# An antibody Fv against a Dietzia TetR family regulator

The starting design is an antibody Fv modelled against a TetR family transcriptional regulator from Dietzia. Its light chain rests mainly on a target helix and the stretch beyond it, while its heavy chain meets a loop and the C-terminal tail.

Target sequence: MAILGLLVDDLLSEPLTTAGRLDRLFADVAATAAAAPVYFASLTGELERELAVPAVSAARTEQLTSTLVRLLTPGVAAGEVREDLPLRFLAQMVGSTYISVIRYWRESPDYDITLNSARASHFLTGALAPGTG

Starting design: VH: DVQLQESGPSLVKPSQTLSLTCSVTGDSVTNDVWSWIRKFPGNRLEYMGYVLRDGNAFYNPSLKSRISITRDTSKNQYYLDLNSVTTEDTATYYCANKAGDYWGQGTLVTVSA VL: DIVLTQSPATLSVTPGNSVSLSCRASQSVDILLHWYQQKSHESPRLLIKFADQLQSGIPSRFSGSGSGTDFTLSINSVETEDFGMYFCQQLNILPSTFGGGTKLEIK

Co-folded model of the target and the binder:
């Protein structure tokens, strides 16, 4: 949680598009999994178990969503993010996709996290883009 | 150093089309999202709509049947067309980028017979 | 449409004193709220973006706070150049909407 907040702070300090920030966010997941797979699987498994604890889950979920709202916020002003849905909902979808990529990688030996992290970023970029007016 | 300047008629008759131009200097019109906002007598602001970098436009639903926002990349300009105007469309019209960093000076358009 | 209600409508203040201006949204706009200043015969000037981010070139006596439905613009030690209209704008859901404004005037 705190590590993700620091990454988001770094990405927000750079002149990136929404797509660029998502690409970097998901590329970091793939790089971390490749560099330290046993450690990363253990760490993310513990984080998922924390989310199963009701007293911890509410605060952690709110922190994750708020961090991802911050990640997406500049894109709203830049016209890169759809405005027919609340930004908080869009942030929840980004967060759910982020967690799911990591979970499938932990659960499946054949899951190509590099490829699927890039796919996830591309999918979200498309889903977040403004539609027709 | 981005600058915006509105131009167009100051007087338009009812039922006509109000057409305004925003001239952009200091950056390409393709590099940002450009909007029109108007301020009615009595200090009420209304967001009219904007045009994205790819040329796709989004409009306030209250104006949707009457409004068009377009741009010309060769002239580095974008435009407002508002059809079938009435006296209730009398306002100061501003061009601005969507982020709100840059605004034109505004142009008063009066709709009167 | 999301309605933004600004209060008070008029705020009279002696220069040097501090003030707070309120903007309330009819439903949550998360942090997607901007504050503008508009002086007579001028265009709006962005002061605060995304509830609490000070725009480049704006004096540090301006600050913003809030999220969801309740937002505040604060001006510490008001200067004579600060008198004018202040508007909030939400960018969460189309159409973007503005508040009715607060007039800050000399007491």
């Amino acid at each position: 949680m705190a590590i993700l907040g620091l990454l988001v702070d770094d990405l927000l300090s750079e002149p990136l598009t929404t797509a660029g920030r998502l690409d970097r966010l998901f590329a970091d997941v793939a790089a971390t999994a490749a560099a330290a797979p046993v450690y990363f699987a253990s760490l993310t498994g513990e984080l998922e178990r924390e989310l199963a604890v009701p007293a911890v889950s509410a605060a952690r979920t709110e922190q994750l969503t708020s961090t991802l709202v911050r990640l997406l916020t500049p894109g709203v002003a830049a016209g890169e993010v759809r405005e027919d849905l609340p930004l908080r909902f869009l942030a929840q979808m980004v967060g759910s996709t982020y967690i799911s990529v990591i979970r499938y990688w932990r659960e499946s030996p054949d899951y190509d996290i590099t490829l699927n992290s890039a796919r996830a970023s591309h999918f979200l970029t498309g889903a977040l883009a403004p539609g027709t007016g | 150093d981005v600058q915006l300047q509105e131009s167009g008629p100051s007087l338009v008759k009812p039922s006509q089309t109000l057409s305004l131009t925003c001239s952009v200097t200091g950056d390409s019109v393709t590099n940002d999202v450009w909007s029109w906002i108007r301020k009615f007598p009595g200090n009420r602001l209304e967001y009219m709509g904007y045009v994205l970098r790819d040329g796709n436009a989004f409009y306030n639903p209250s104006l949707k049947s009457r409004i068009s926002i377009t741009r010309d990349t060769s002239k580095n300009q974008y435009y407002l067309d508002l059809n079938s105007v009435t006296t209730e469309d009398t306002a100061t019209y501003y061009c601005a980028n969507k982020a709100g960093d840059y605004w034109g000076q505004g142009t008063l358009v009066t709709v009167s017979a | 449409d999301i309605v933004l209600t600004q209060s008070p409508a008029t705020l009279s203040v002696t220069p040097g004193n501090s003030v707070s201006l309120s903007c309330r949204a009819s439903q949550s706009v998360d942090i997607l709220l901007h504050w503008y200043q508009q002086k007579s015969h001028e265009s709006p000037r962005l002061l605060i973006k995304f509830a609490d981010q000070l725009q480049s070139g704006i004096p540090s006596r301006f600050s913003g706070s809030g999220s969801g439905t309740d937002f505040t613009l604060s001006i510490n030690s008001v200067e004579t150049e600060d008198f004018g209209m202040y508007f909030c704008q939400q960018l969460n859901i189309l159409p973007s909407t503005f508040g009715g404004g607060t007039k800050l005037e000399i007491k």

Every structure and binding effect here comes from computation, and none from a laboratory measurement. Numbering is sequential along each chain, without an antibody numbering scheme.

Two salt bridges span the interface: heavy-chain Lys98 to target Glu83, and light-chain Asp30 to target Arg88. Each design is compared with the template, the best design so far, and edits carry forward only when they produce a new template.

## The light-chain loops and the target's helices

How should light-chain p.Phe50Trp rank against the template? Above it, by prediction, so this becomes the new template. In CDR-L2, Phe50 lies against target Thr73, Pro74 and Ala77. Tryptophan trades Pro74 for Val76, while heavy-chain Lys98 loses its packing on target Gly79. The larger ring may cover this helix face better.

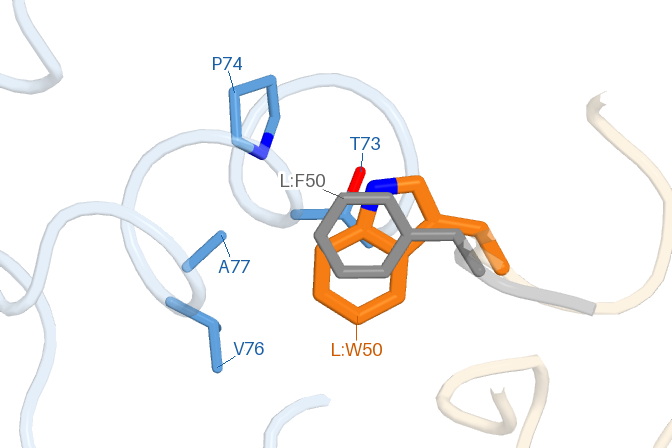
Light-chain p.Phe50Trp beside target Thr73, Pro74, Val76 and Ala77, with the old side chain gray, the new one orange and target residues blue. These views use one predicted model apiece and draw its polar contacts as dashes; the discussion ignores those that don't recur across predictions.

Is heavy-chain p.Ala57Met + p.Phe58His with light-chain p.Asp30Leu + p.Ile93Phe an upgrade? No, a large predicted downgrade. Leu30 touches target Val69 and Leu87 but cannot keep the salt bridge to Arg88. His58 gives up the target's tail, Phe93 leaves target Leu85 and Pro86, and Met57 finds no stable partner. Any of these changes could contribute.

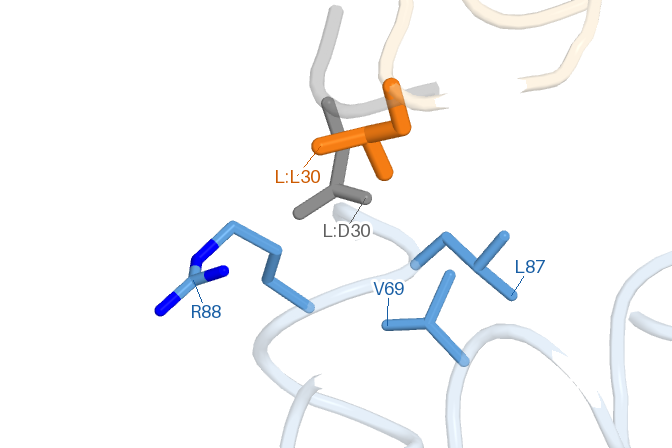
Light-chain p.Asp30Leu with target Val69, Leu87 and Arg88.

Does heavy-chain p.Leu52Ile + p.Lys98Arg with light-chain p.Leu32Ile + p.Asn92Arg improve on the template? No, predicted binding is far worse, with no reliable placement on the target. In the template, Lys98 bonds to target Glu83 and the Val76 backbone, and Asn92 to the Leu87 backbone. Arginine may be too bulky there, or the branched isoleucines may fit poorly.

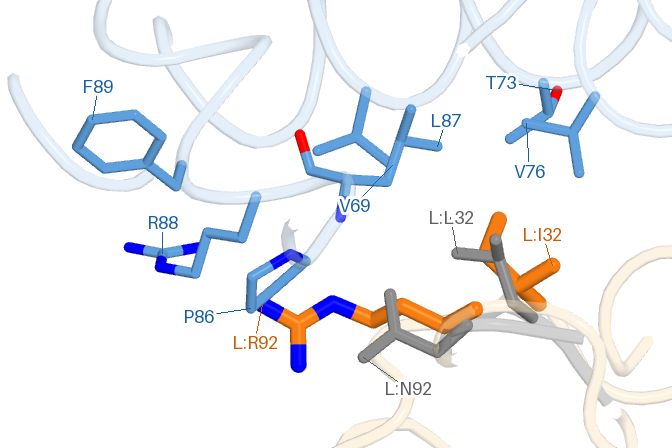
Light-chain p.Asn92Arg + p.Leu32Ile in the template's pose, near target Val76, Pro86, Leu87 and Arg88.

What is the expected effect of heavy-chain p.Tyr50Leu with light-chain p.Leu32Phe + p.Leu91Lys + p.Asn92Glu? It should greatly diminish binding. The Fv docks differently: Phe32 lies against target Val56, Ala59 and Arg60, and Glu92 pairs with Arg60 and Gln63. Leu50 and Lys91 hold nothing steadily. The new contacts apparently do not repay leaving target Val76, Glu83 and Leu87.

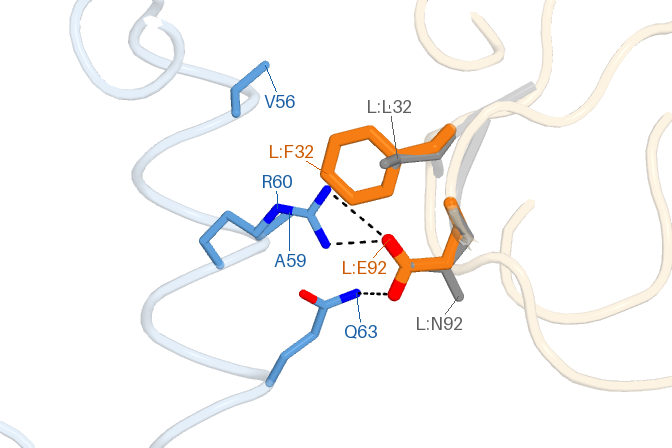
Light-chain p.Leu32Phe + p.Asn92Glu near target Val56, Ala59, Arg60 and Gln63, with the template laid onto the variant's pose.

## CDR-H2, the target's tail and neighboring contacts

Tighter or looser binding after heavy-chain p.Tyr50His + p.Ala99Gly? Looser, the prediction says. Tyr50 hydrogen-bonds to target Glu83, which the shorter histidine only grazes, and position 99 brushes target Ala77 either way. Heavy-chain Leu52 and Asn56 also lose contacts with the tail. The pair does not reveal which edit is responsible.

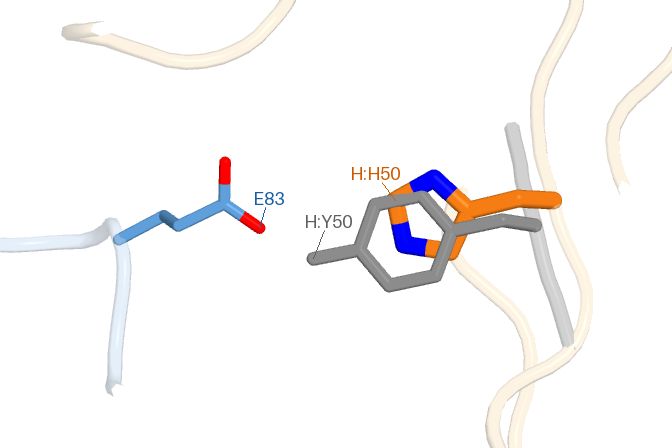
Heavy-chain p.Tyr50His beside target Glu83.

Where should heavy-chain p.Tyr50Phe + p.Asn56Arg with light-chain p.Asp30Asn + p.Trp50Tyr rank? Far below the template in predicted binding, with no dependable pose. Phenylalanine lacks the hydroxyl that reaches target Glu83, and Asn30 lacks the charge that pairs with Arg88. The tail and helix contacts are edited too, so the cause stays open.

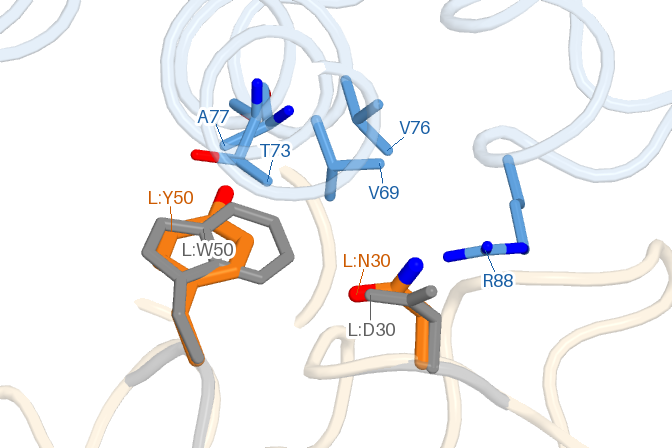
Light-chain p.Trp50Tyr + p.Asp30Asn in the template's pose, near target Val69, Thr73, Val76, Ala77 and Arg88.

Is heavy-chain p.Asn56His with light-chain p.Leu32Trp + p.Ile93Trp + p.Leu94Asn an upgrade? No, a steep predicted downgrade, and the docking is uncertain. In the template, Leu32 fits against target Val76 and Leu87, Ile93 against Leu85 and Pro86, and Leu94 against Glu83. Two tryptophans may overcrowd this nonpolar patch.

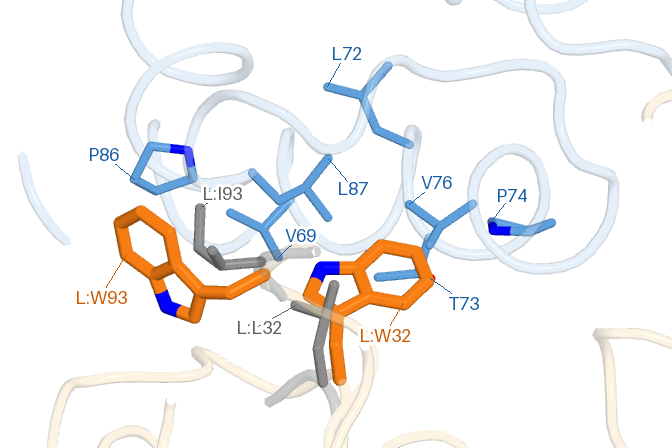
Light-chain p.Leu32Trp + p.Ile93Trp in the template's pose, near target Val76, Pro86 and Leu87.

Does heavy-chain p.Val33Pro + p.Tyr50Met + p.Phe58Tyr with light-chain p.Asp30Phe beat the template? No, it is predicted to be much weaker and has no convincing pose. Phe30 cannot form the salt bridge to target Arg88, and Met50 cannot reproduce tyrosine's bond to Glu83. Proline might also distort CDR-H1.

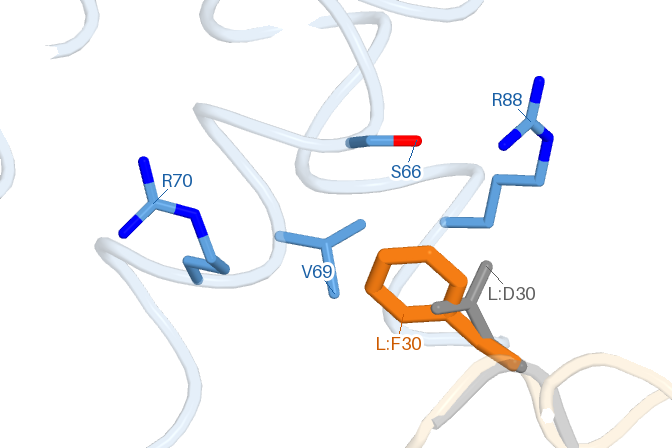
Light-chain p.Asp30Phe in the template's pose, near target Ser66, Val69, Arg70 and Arg88.

What should heavy-chain p.Asn56Gln do to binding? It is expected to have little effect, so the template stays. Asn56 hydrogen-bonds to the backbone of target Gly131 and Gly133 and touches Thr132, whereas the longer glutamine only skims the tail. Those bonds seem to be worth little, perhaps because a glycine-rich chain end is flexible.

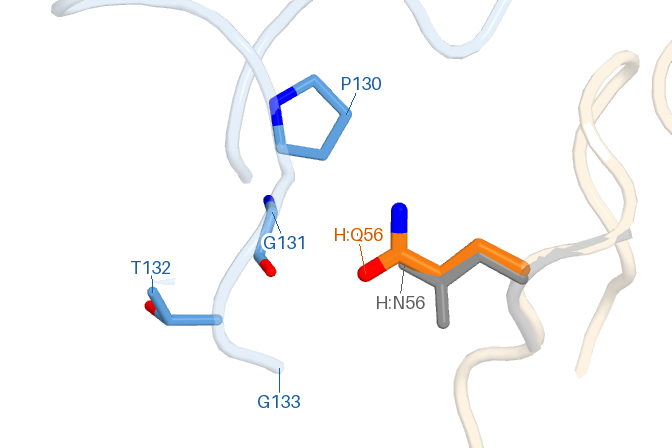
Heavy-chain p.Asn56Gln beside target Pro130, Gly131, Thr132 and Gly133.

Tighter or looser after heavy-chain p.Val33Trp + p.Asn56Gln + p.Ala57Leu + p.Lys98Asp? Much looser by prediction, with no trustworthy placement. Gln56 is tolerated alone, which points toward the other edits. Asp98 would put a negative charge where lysine pairs with target Glu83, and Trp33 could crowd target Ala78 and Gly79.

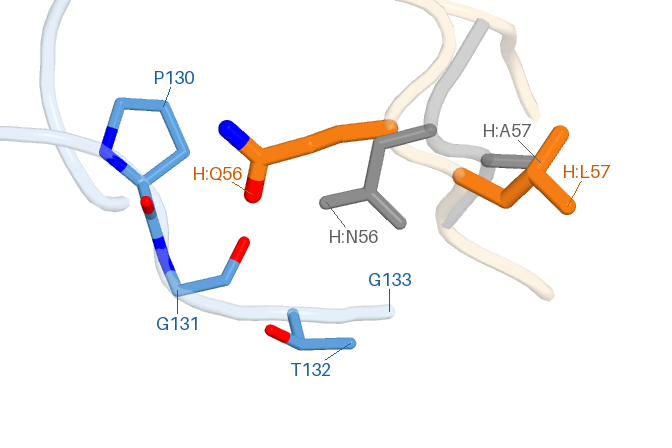
Heavy-chain p.Asn56Gln + p.Ala57Leu in the template's pose, beside target Pro130 to Gly133.

How should heavy-chain p.Phe58Lys with light-chain p.Ile93Leu rank? Above the template in predicted binding, and both edits carry forward. Phe58 spreads over target Pro130 to Gly133. Lysine instead hydrogen-bonds to the Gly131 backbone and touches Gly133, while heavy-chain Asn56 loses its tail bonds. Leu93 keeps target Leu85 and Pro86. A flexible hydrogen-bond donor may suit the tail, or leucine may fit better.

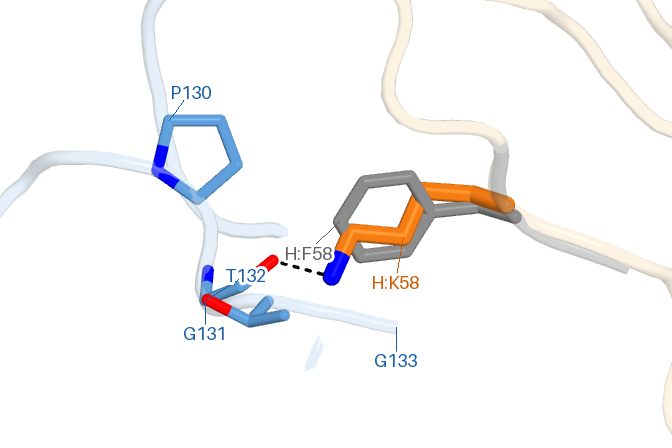
Heavy-chain p.Phe58Lys beside target Pro130 to Gly133.

## Around the target's Ala77 and Leu87

Is heavy-chain p.Val33Ala + p.Tyr50His with light-chain p.Trp50Phe + p.Asn92Asp an upgrade? Yes, a predicted upgrade, and all four edits enter the template. Asp92 keeps the hydrogen bond to the target's Leu87 backbone and adds packing on Pro86. Heavy-chain Arg53 exchanges its bond to target Ala78 for a salt bridge with Glu80, and heavy-chain Ala99 gains packing and a backbone bond with target Ala77.

Ala33, like valine, hardly touches the target, though its smaller size may let the loops settle. His50 gives up the bond to target Glu83 and Phe50 loses target Val76, so neither contact appears essential. No single edit can take the credit.

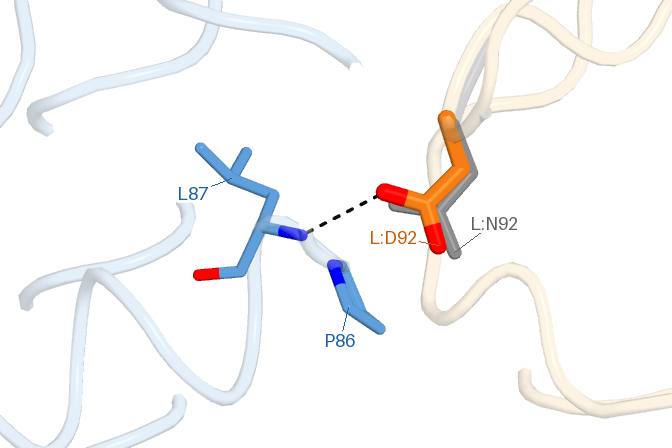
Light-chain p.Asn92Asp beside target Pro86 and Leu87.

Does heavy-chain p.Arg53Ile with light-chain p.Ile31Trp + p.Leu93Ile + p.Leu94Val improve on the template? No, predicted binding falls sharply and the pose is unresolved. Isoleucine cannot keep Arg53's salt bridge to target Glu80, and tryptophan may be too large where Ile31 meets target Val69 and Thr73. Ile93, present in earlier templates, is a less likely cause.

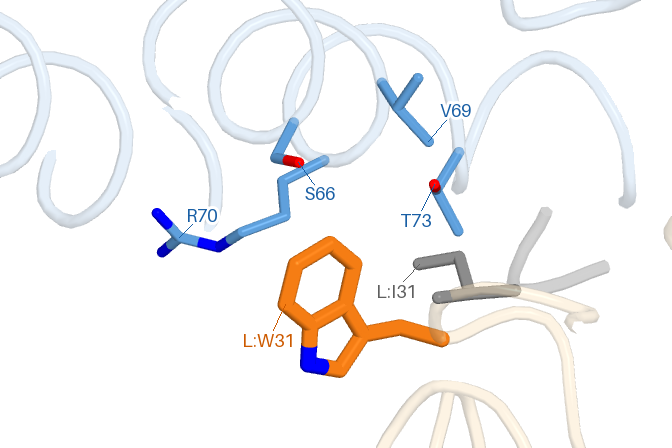
Light-chain p.Ile31Trp near target Ser66, Val69, Arg70 and Thr73.

What is the expected effect of heavy-chain p.Ala99Gly with light-chain p.Leu32Ala? Little change in binding, so neither edit is kept. Gly99 preserves the backbone bond to target Ala77 without the packing. Ala32 leaves target Val76 and only brushes Leu87. Light-chain Phe50 picks up Val76 and light-chain Asp30 packs against target Arg88, which may compensate.

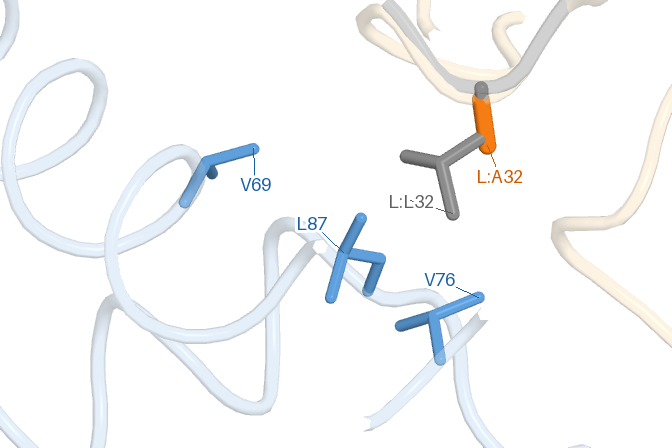
Light-chain p.Leu32Ala with target Val69, Val76 and Leu87.

Tighter or looser after heavy-chain p.Leu52Thr + p.Ala99Leu with light-chain p.Asp30Asn + p.Phe50Gly? Far looser in the prediction, which settles on no firm pose. Glycine removes the ring covering target Thr73 and Ala77, and Asn30 drops the charge facing Arg88. Threonine offers less nonpolar surface to target Gly79 and Pro130, while Leu99 may crowd Ala77.

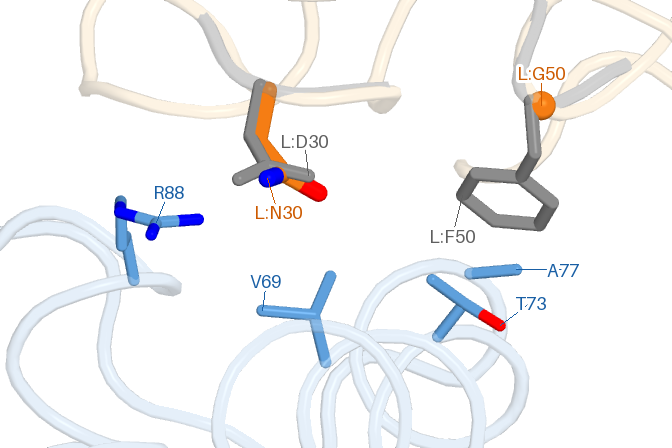
Light-chain p.Asp30Asn + p.Phe50Gly in the template's pose, near target Val69, Thr73, Ala77 and Arg88.

Where should heavy-chain p.Ala33Leu + p.Ala99Val with light-chain p.Leu32Ile + p.Asp92Leu rank? Far below the template by prediction, without a credible docking. Leu92 has no polar side chain to offer the target's Leu87 backbone. Enlarging both alanines could also obstruct the approach to target Ala77, Ala78 and Gly79.

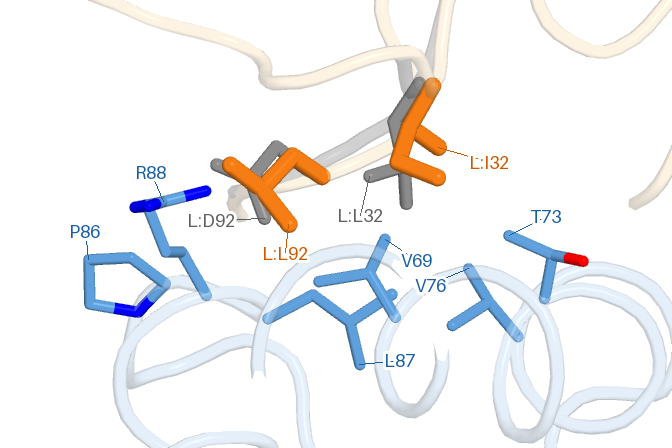
Light-chain p.Leu32Ile + p.Asp92Leu in the template's pose, near target Val76, Pro86, Leu87 and Arg88.

Is heavy-chain p.Lys98Leu with light-chain p.Asp30Gly an upgrade? No, a large predicted downgrade, with no secure pose. These edits remove the charges paired with target Glu83 and Arg88, along with lysine's bond to the Val76 backbone. Those links probably help orient the Fv, though their separate shares are unknown.

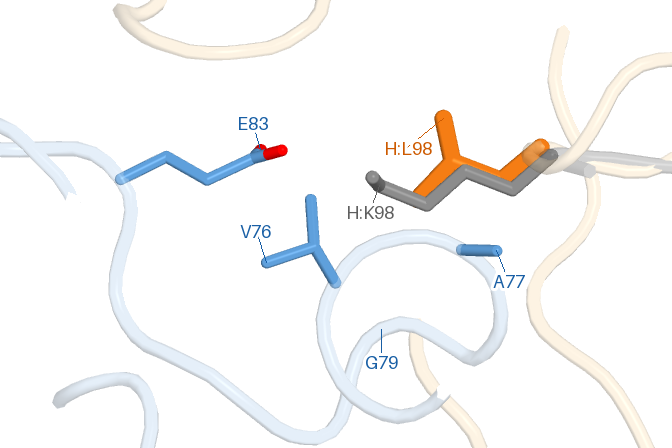
Heavy-chain p.Lys98Leu in the template's pose, near target Val76, Ala77, Gly79 and Glu83.

## The whole interface

The best design carries heavy-chain p.Val33Ala + p.Tyr50His + p.Phe58Lys and light-chain p.Asn92Asp + p.Ile93Leu, with light-chain position 50 back at phenylalanine. Its predicted binding is far better than the starting design's, and its interface is modelled with confidence.

Final design: VH: DVQLQESGPSLVKPSQTLSLTCSVTGDSVTNDAWSWIRKFPGNRLEYMGHVLRDGNAKYNPSLKSRISITRDTSKNQYYLDLNSVTTEDTATYYCANKAGDYWGQGTLVTVSA VL: DIVLTQSPATLSVTPGNSVSLSCRASQSVDILLHWYQQKSHESPRLLIKFADQLQSGIPSRFSGSGSGTDFTLSINSVETEDFGMYFCQQLDLLPSTFGGGTKLEIK

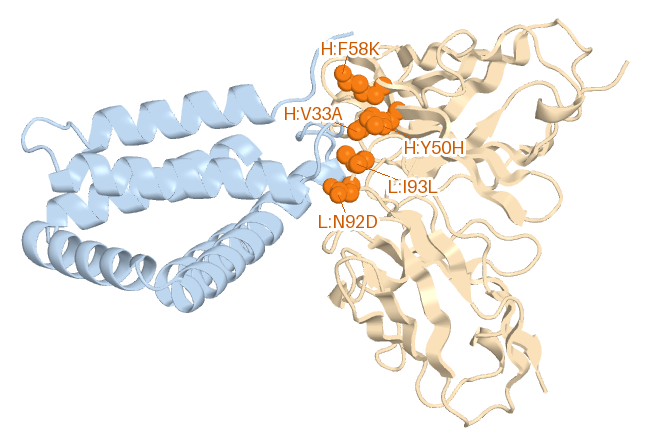
The final complex, with the target pale blue, the binder pale orange and side chains that differ from the start as orange spheres.

The predictions favor three charge pairs: heavy-chain Lys98 with target Glu83, heavy-chain Arg53 with target Glu80, and light-chain Asp30 with target Arg88. Every design replacing one of these binder residues fares far worse, although always alongside other edits.

Around them, the predictions favor an aromatic ring at light-chain 50 for the target helix, and medium aliphatic side chains at light-chain 31 and 93 and heavy-chain 52. Light-chain 32 takes leucine or tolerates alanine. The target's backbone is met by a short polar side chain at light-chain 92, lysine at heavy-chain 58, and the main chain of light-chain Leu94 and heavy-chain Ala99. Heavy-chain 33 and 99 appear best kept small.

On this computed evidence, avoid removing the paired charges, crowding light-chain 31, 32 or 93 with large rings, and relying on heavy-chain Asn56's bonds to the tail.